The starting design is a 68-residue minibinder modelled against a thiopurine S-methyltransferase from Gammaproteobacteria, or possibly one domain of that enzyme. All structures and binding effects described here are computed, not measured.

Target: MYQGENITLYCGDYFALDKSVLKSVSAVYDRAALVALAVDLRAKYAQHLYSIISNDCRVLLLTLNYPQSQISGPPFAVDEDEVVSLFSKGFKCQQLQCFDDIKNELKFLRAGVDFIEKATYCLHKTGA

Starting design: QTLEKIELPKDNKKIQELAKNIRTFKDNDKFAEAISEYLGMGPMPYVFMTDKDGNPILVVHPPKDLSN

Predicted complex (target, then binder):
Amino acid sequence: MYQGENITLYCGDYFALDKSVLKSVSAVYDRAALVALAVDLRAKYAQHLYSIISNDCRVLLLTLNYPQSQISGPPFAVDEDEVVSLFSKGFKCQQLQCFDDIKNELKFLRAGVDFIEKATYCLHKTGA
Amino acid sequence: QTLEKIELPKDNKKIQELAKNIRTFKDNDKFAEAISEYLGMGPMPYVFMTDKDGNPILVVHPPKDLSN
Repeated sequence: MYQGENITLYCGDYFALDKSVLKSVSAVYDRAALVALAVDLRAKYAQHLYSIISNDCRVLLLTLNYPQSQISGPPFAVDEDEVVSLFSKGFKCQQLQCFDDIKNELKFLRAGVDFIEKATYCLHKTGA
Repeated sequence: QTLEKIELPKDNKKIQELAKNIRTFKDNDKFAEAISEYLGMGPMPYVFMTDKDGNPILVVHPPKDLSN
């Protein structure tokens, strides 16, 4: 239960966050941040996230997967194999939901994209 | 590698009401969208975090830096 207006806001480079600024992060909601990154930055993103959050932290990660050749990014397609590759060192990864939502994505539908899978993952930093 | 801490706009009733009513992750989206709009930025990538005391931390990423 949130009881006050003790919200902290940052604007800028995610990679400038470190543990000294954030102290003890216990939950993360990643919507549109991972999928905004080109492939060479995603591994750095995952490593950085691991370094700034506390042990036992849970991350709710939302991704998109679609035929990348049918529309250019950003956002970029990130499938389950890539999520596991990015996060399995240091996190227990569980896919919570995966469904095709092309009917609600008019930009993608009009571009001729065959499907857009929306997936939700729980990533649990286990202290390893 | 610049990160700017921003004061929550105390005189913006929409943002204040959204901040008081954060209960689910879907509420985070509405709050982040309102903050991005207040800052004069279009839809933005963001990460929403919670510290051990339950205090929310929102990071909004300028779009020009994410595609480089």

The binder sits on the target by pairing strands with it. Its first strand and its third (around residues 55 to 60) make backbone hydrogen bonds along the target strand running from Ile7 to Cys11. Its second strand (around residues 46 to 51) pairs with the target stretch from Ser26 to Tyr29, and its second helix lies over target Leu9 and Tyr29. Each mutant is built on the best design so far, called the baseline, and compared with it.

## Mutant 1: D29L+D51Q

Binder Asp29 hydrogen-bonds to target Tyr29 and forms a salt bridge with target Arg31, while binder Asp51 bonds through its backbone to target Ser26. The mutant scores level with the baseline and is set aside. Leu29 only grazes Arg31, and Gln51 reaches the backbone of target Lys23. A new backbone bond between binder Tyr46 and Arg31 may help offset the lost polar contacts.

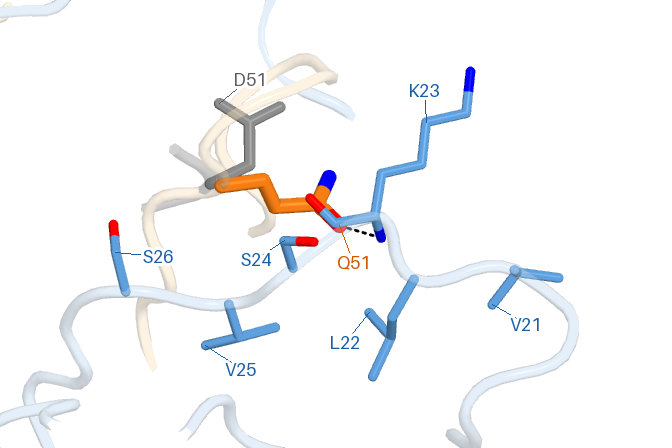
D51Q beside target Lys23, Ser24 and Ser26, with the old side chain gray, the new one orange and target residues blue. Throughout, dashed lines are the polar contacts of just the one model drawn; a bond that most other predictions lack is treated as absent in the text.

## Mutant 2: I35W+L66F

Binder Ile35, in the second helix, rests on target Leu9, and Leu66, in the binder's tail, brushes target Ala36 and Leu37. With both made aromatic, the design comes out behind in the prediction and is dropped. It cannot be placed reliably on the target, so crowding by the larger rings is only a guess.

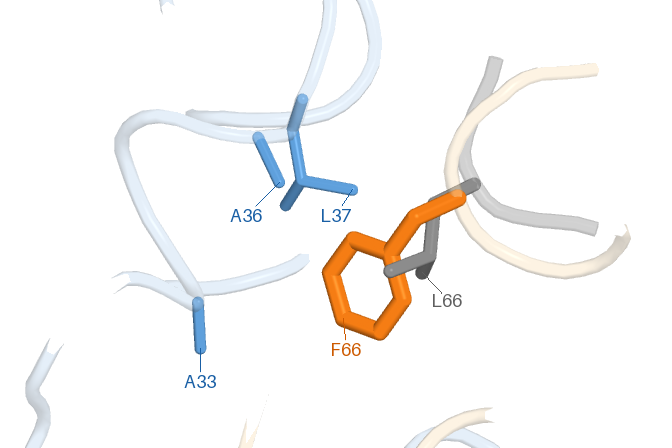
L66F near target Ala33, Ala36 and Leu37.

## Mutant 3: P56K+V60L

In the binder's third strand, Pro56 touches target Tyr2 and Ile7 and pairs with Thr8, while Val60 makes backbone bonds to target Tyr10 and Gly12. This pair scores above the baseline, and both substitutions are kept.

Lys56 adds a backbone hydrogen bond with target Asn6, and Leu60 reaches target Cys11. Proline lacks an amide hydrogen, so replacing it plausibly extends the strand pairing, while the longer leucine adds packing. Either could account for the gain.

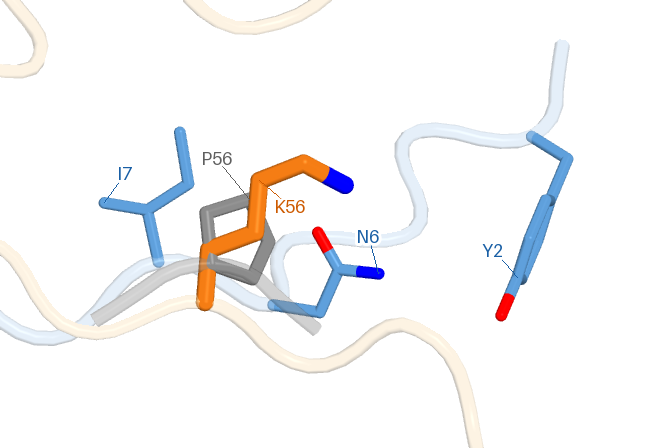
P56K beside target Tyr2, Asn6 and Ile7.

## Mutant 4: I6E+I57R

Two binder isoleucines become charged: Ile6, which lies against target Leu9 and Cys11, and Ile57, against target Tyr10 and Leu22. The result scores below the baseline, which stands. Glu6 loses Cys11, whereas Arg57 keeps both neighbours and bonds to the backbone of target Val21. Suspicion falls on the glutamate, which brings a charge onto a nonpolar patch.

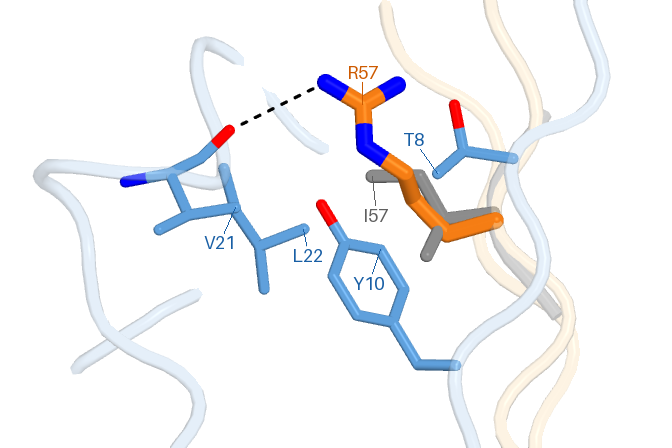
I57R among target Thr8, Tyr10, Val21 and Leu22.

## Mutant 5: I57R+K64E

The same substitution of Ile57 now comes with a charge reversal at binder Lys64, which forms a salt bridge with target Asp13. The prediction is essentially unchanged, and neither is kept. Arg57 sits as before, and Glu64 finds no lasting partner. The salt bridge seems dispensable and the arginine tolerable, which further implicates I6E in the previous mutant.

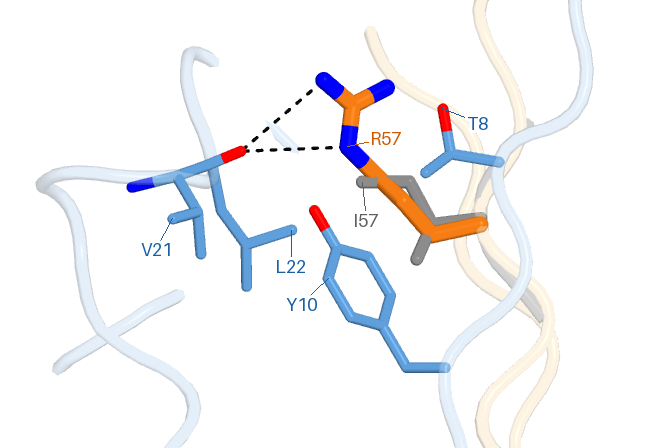
I57R with target Tyr10, Val21 and Leu22.

## Mutant 6: Q16Y+H61L

Binder Gln16, in the first helix, just reaches target Glu5. Binder His61 leans on target Tyr14 and hydrogen-bonds to its backbone. This mutant comes out far behind in the prediction and is discarded. No dependable pose emerges, so the contacts cannot say which substitution is responsible.

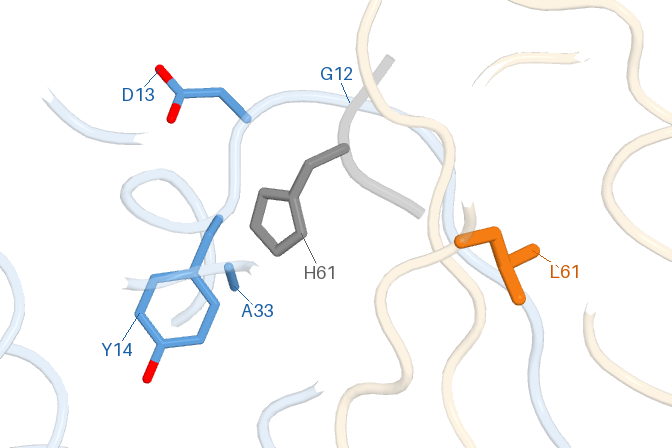
H61L laid onto the baseline's pose, near target Gly12, Asp13 and Tyr14.

## Mutant 7: F25V+I57Y+D65F

Binder Phe25 contacts target Tyr29 and Leu60, binder Ile57 contacts target Tyr10 and Leu22, and Asp65 in the tail has no stable partner. Together the substitutions score above the baseline, and all three carry forward.

Val25 retains Tyr29, Tyr57 lies on target Thr8 and Leu22, and Phe65 covers target Gly12 and Asp13. Binder Leu66 also settles onto target Ala36. Glycine leaves its backbone open to a flat ring, so a better anchored tail is a reasonable explanation, though no substitution is tested alone.

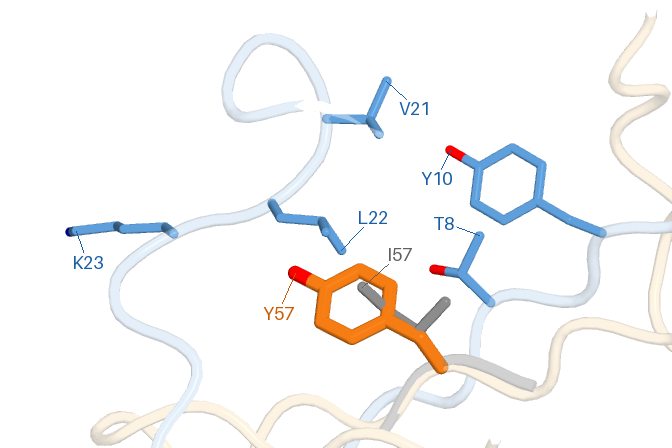
I57Y among target Thr8, Tyr10, Leu22 and Lys23.

## Mutant 8: V47E

Val47, in the binder's second strand, sits against target Tyr14. Glutamate here scores far below the baseline, so valine stays. The mutant has no reliable pose, but the loss belongs to this one substitution. Most likely a carboxylate is costly to bury at this spot, particularly with target Asp30 nearby, and glutamate also suits a strand less well than valine.

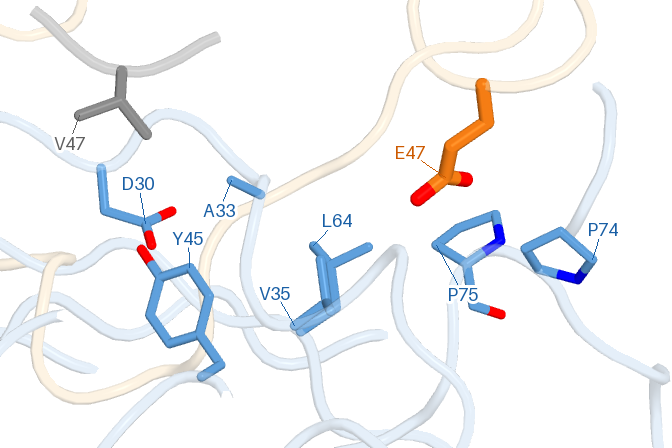
V47E laid onto the baseline's pose, near target Asp30, Ala33 and Tyr45.

## Mutant 9: Q1W+V59M+L66Y

Binder Gln1 skims target Asp13 and Ala16, binder Val59 touches target Tyr10 and Leu17, and binder Leu66 rests on target Ala36. Enlarging all three leaves the design behind in the prediction, and none is kept.

Trp1 and Met59 both reach target Gly12 and Asp13, and Tyr66 shifts to target Leu37. Meanwhile binder His61 loses its hydrogen bond to target Tyr14, and binder Asp29 its salt bridge. The added bulk may disturb more than it contributes.

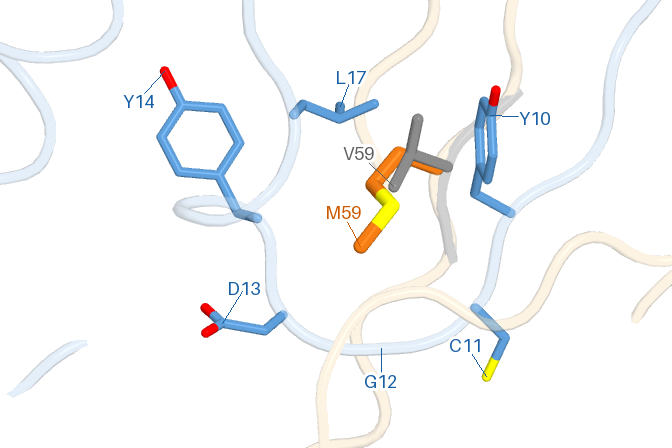
V59M beside target Tyr10, Gly12, Asp13 and Leu17.

## Mutant 10: N28I

Asn28, in the binder's second helix, lies against target Tyr29. Isoleucine comes out ahead in the prediction and joins the baseline. It touches the same tyrosine, while binder Met49 regains contact with target Leu17 and binder Asp29 loses its salt bridge to target Arg31. A nonpolar side chain probably suits the aromatic ring better than an amide, which must shed water to sit there.

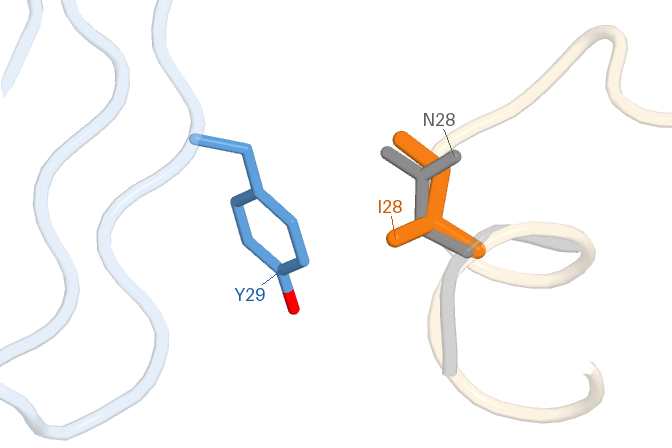
N28I against target Tyr29.

## Mutant 11: T2H+H61I

Binder Thr2 pairs through its backbone with target Asp13. Binder His61 still leans on target Tyr14 and now bonds to the backbone of target Gly12. The mutant scores above the baseline and replaces it.

His2 keeps the same backbone bond, and Ile61 keeps Tyr14. Elsewhere the Asp29 salt bridge returns, and binder Tyr57 and Leu66 bond to the backbones of target Lys23 and Ala38, respectively. Leucine at 61 was part of a large loss, so hydrophobicity alone is a doubtful explanation. Isoleucine's branching near the backbone may matter, or Q16Y may have caused that loss.

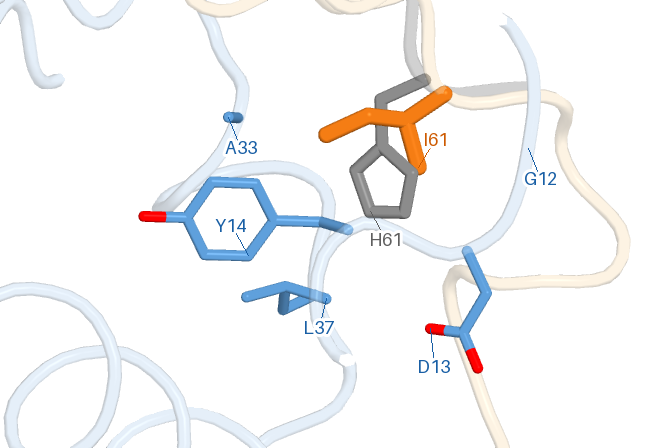
H61I near target Gly12, Tyr14 and Leu37.

## Mutant 12: M49L

Binder Met49 occupies a hydrophobic patch formed by target Leu17, Leu22, Val25 and Val28. Leucine scores about the same, and methionine remains. The shorter side chain misses Leu22 but holds the rest, which appears to be enough.

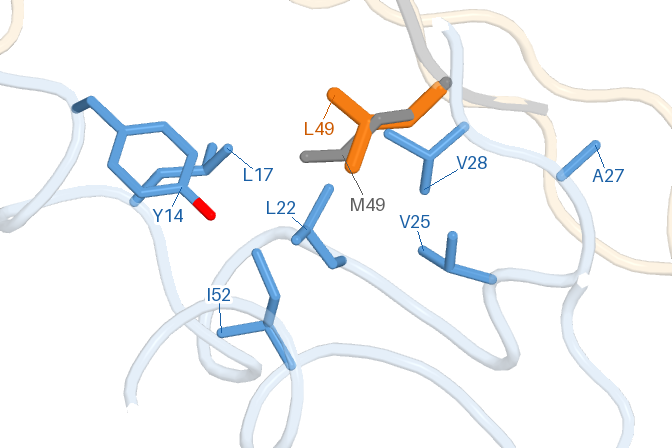
M49L among target Leu17, Leu22, Val25 and Val28.

## Mutant 13: I6Y+L8M

Binder Ile6 and Leu8 both rest on target Leu9. Their replacements come out neither ahead nor behind in the prediction, leaving the baseline as it is. Tyr6 also reaches target Cys11 and Met8 reaches target Ile7, while binder Met49 slips off target Leu17. This loop seems to accept larger uncharged side chains without benefiting from them.

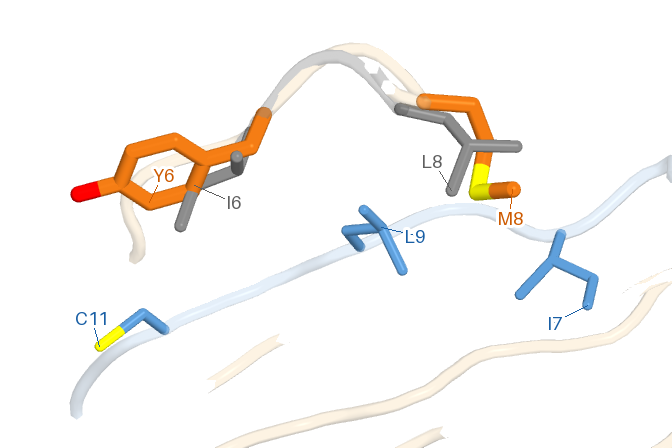
I6Y+L8M over target Ile7, Leu9 and Cys11.

## Mutant 14: K20L+F48H+L66E

Binder Lys20 lightly contacts target Glu5, and binder Phe48 both pairs with and lies against target Tyr29. Leu66 holds the tail to target Ala36 and Ala38. The combination scores below the baseline and is dropped.

Leu20 finds target Gln3 and His48 keeps Tyr29, but Glu66 lets go of the target, and binder Val47 loses target Tyr14. A charge probably suits the alanine surface poorly, though the more polar ring at 48 may share the blame.

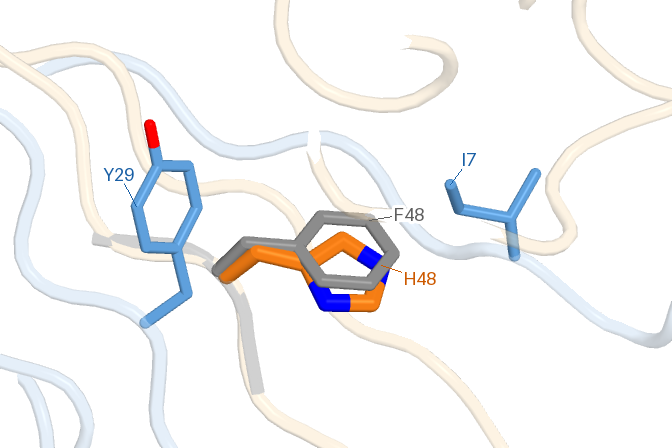
F48H beside target Ile7 and Tyr29.

## Mutant 15: E4V

Glu4, in the binder's first strand, makes a backbone hydrogen bond with target Cys11. Valine makes no real difference to the prediction and is not adopted. The bond persists, as expected for a contact that does not use the side chain.

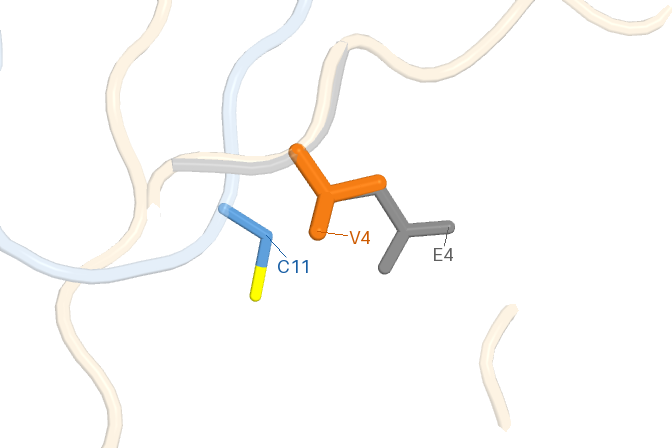
E4V next to target Cys11.

## Mutant 16: P45W+N68F

Binder Pro45 nestles against target Ala32, Ala33 and Ala36. The binder's last residue, Asn68, hydrogen-bonds to target Asp40 and touches target Leu41. In the prediction this mutant comes out behind, so the baseline holds.

Trp45 keeps the alanines and bonds to the backbone of Ala32, but neighbouring binder Tyr46 loses target Tyr29. Phe68 gives up Asp40 and scarcely reaches Leu41. Either a displaced neighbour or a loosened tail could explain the loss.

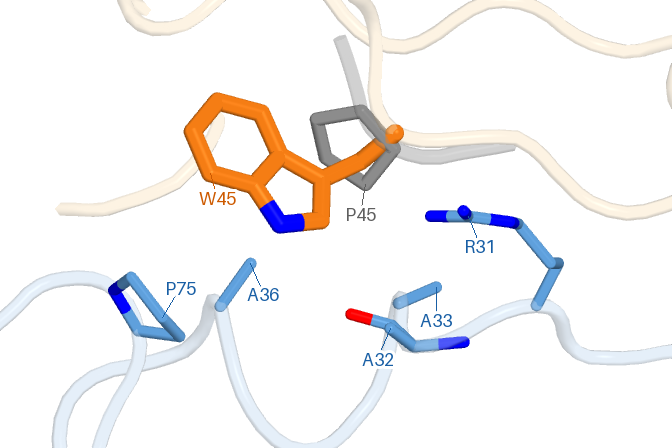
P45W near target Ala32, Ala33 and Ala36.

## Mutant 17: H2T+F65Y

Binder His2, paired with target Asp13, returns to threonine, and binder Phe65, over target Gly12 and Asp13, gains a hydroxyl. The mutant scores on a par with the baseline and is set aside. Contacts are unchanged, suggesting that either ring serves at 65 and that H61I supplied more of the earlier gain than T2H.

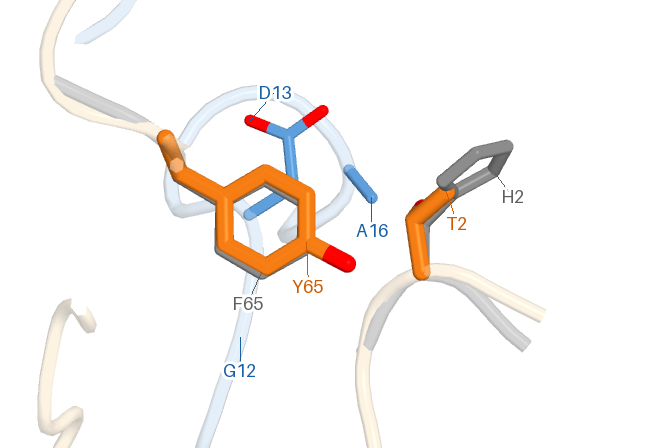
H2T+F65Y near target Gly12, Asp13 and Ala16.

## Mutant 18: P45M+Y46E

Binder Pro45 sits on the target's alanine patch, and binder Tyr46 lies across target Tyr29 and Arg31, with a backbone bond to the latter. Replacing both scores far below the baseline, and neither substitution is kept.

Met45 loses target Ala33. Glu46 forms a salt bridge with Arg31 but gives up the packing and the backbone bond. The charge pair apparently cannot repay those losses, although removing the proline may contribute.

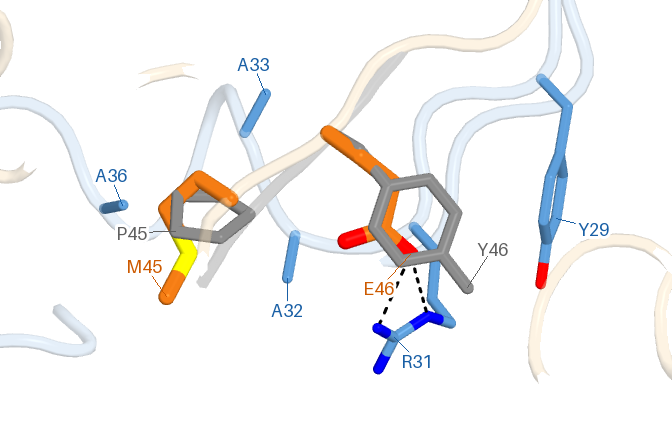
P45M+Y46E beside target Tyr29, Arg31, Ala32 and Ala36.

## Mutant 19: H2T+Y46M

Binder His2, paired with target Asp13, again becomes threonine, while Tyr46, on target Tyr29 and Arg31, becomes methionine. The two designs come out about even, and the baseline is retained. Thr2 keeps its backbone bond, and Met46 preserves the tyrosine's packing and pairing. Position 46 therefore seems to need nonpolar bulk, with or without a ring.

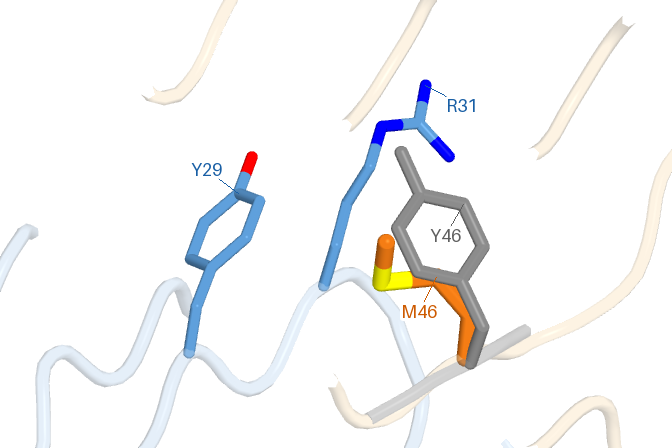
Y46M against target Tyr29 and Arg31.

## The final design and what the target favours

The best design is mutant 11, which carries T2H+F25V+N28I+P56K+I57Y+V60L+H61I+D65F. It scores far above the starting design, and its interface is predicted with confidence.

Final design: QHLEKIELPKDNKKIQELAKNIRTVKDIDKFAEAISEYLGMGPMPYVFMTDKDGNKYLVLIPPKFLSN

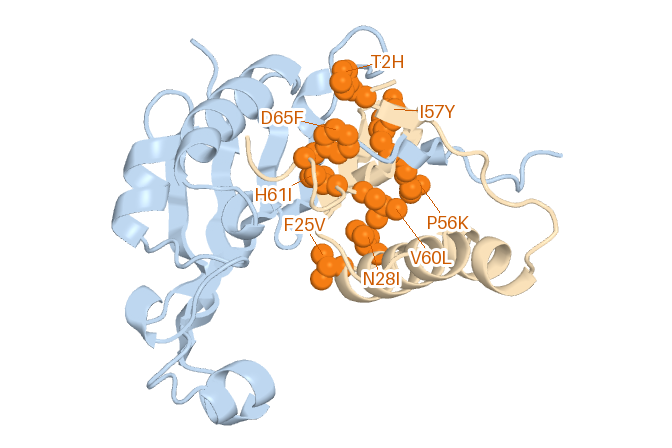
The final complex, with the target pale blue, the binder pale orange and side chains that differ from the start as orange spheres.

The predictions favour a binder that pairs its strands with the target's and covers the neighbouring surfaces with nonpolar side chains. Binder positions 4, 6, 56, 58 and 60 pair along the target from Asn6 to Gly12, and positions 46, 48 and 50 from Ser26 to Arg31. Lysine in place of proline at 56, together with leucine at 60, improves this arrangement in the models.

The clearest side-chain preferences are valine over glutamate at binder position 47, against target Tyr14, and isoleucine over asparagine at 28, against target Tyr29. Tyrosine or methionine serves at 46, and methionine or leucine at 49. Isoleucine at 61 and an aromatic ring at 65 are also favoured, though that evidence comes from combined substitutions.

The predictions argue against glutamate at the binder's packing positions, most firmly at 47 and probably at 6, 46 and 66. Larger residues at 35, 45 and 66 appear only in mutants that fall behind, always alongside other changes. Salt bridges from binder positions 29 and 64 seem to matter less than preserving backbone pairing and close nonpolar packing.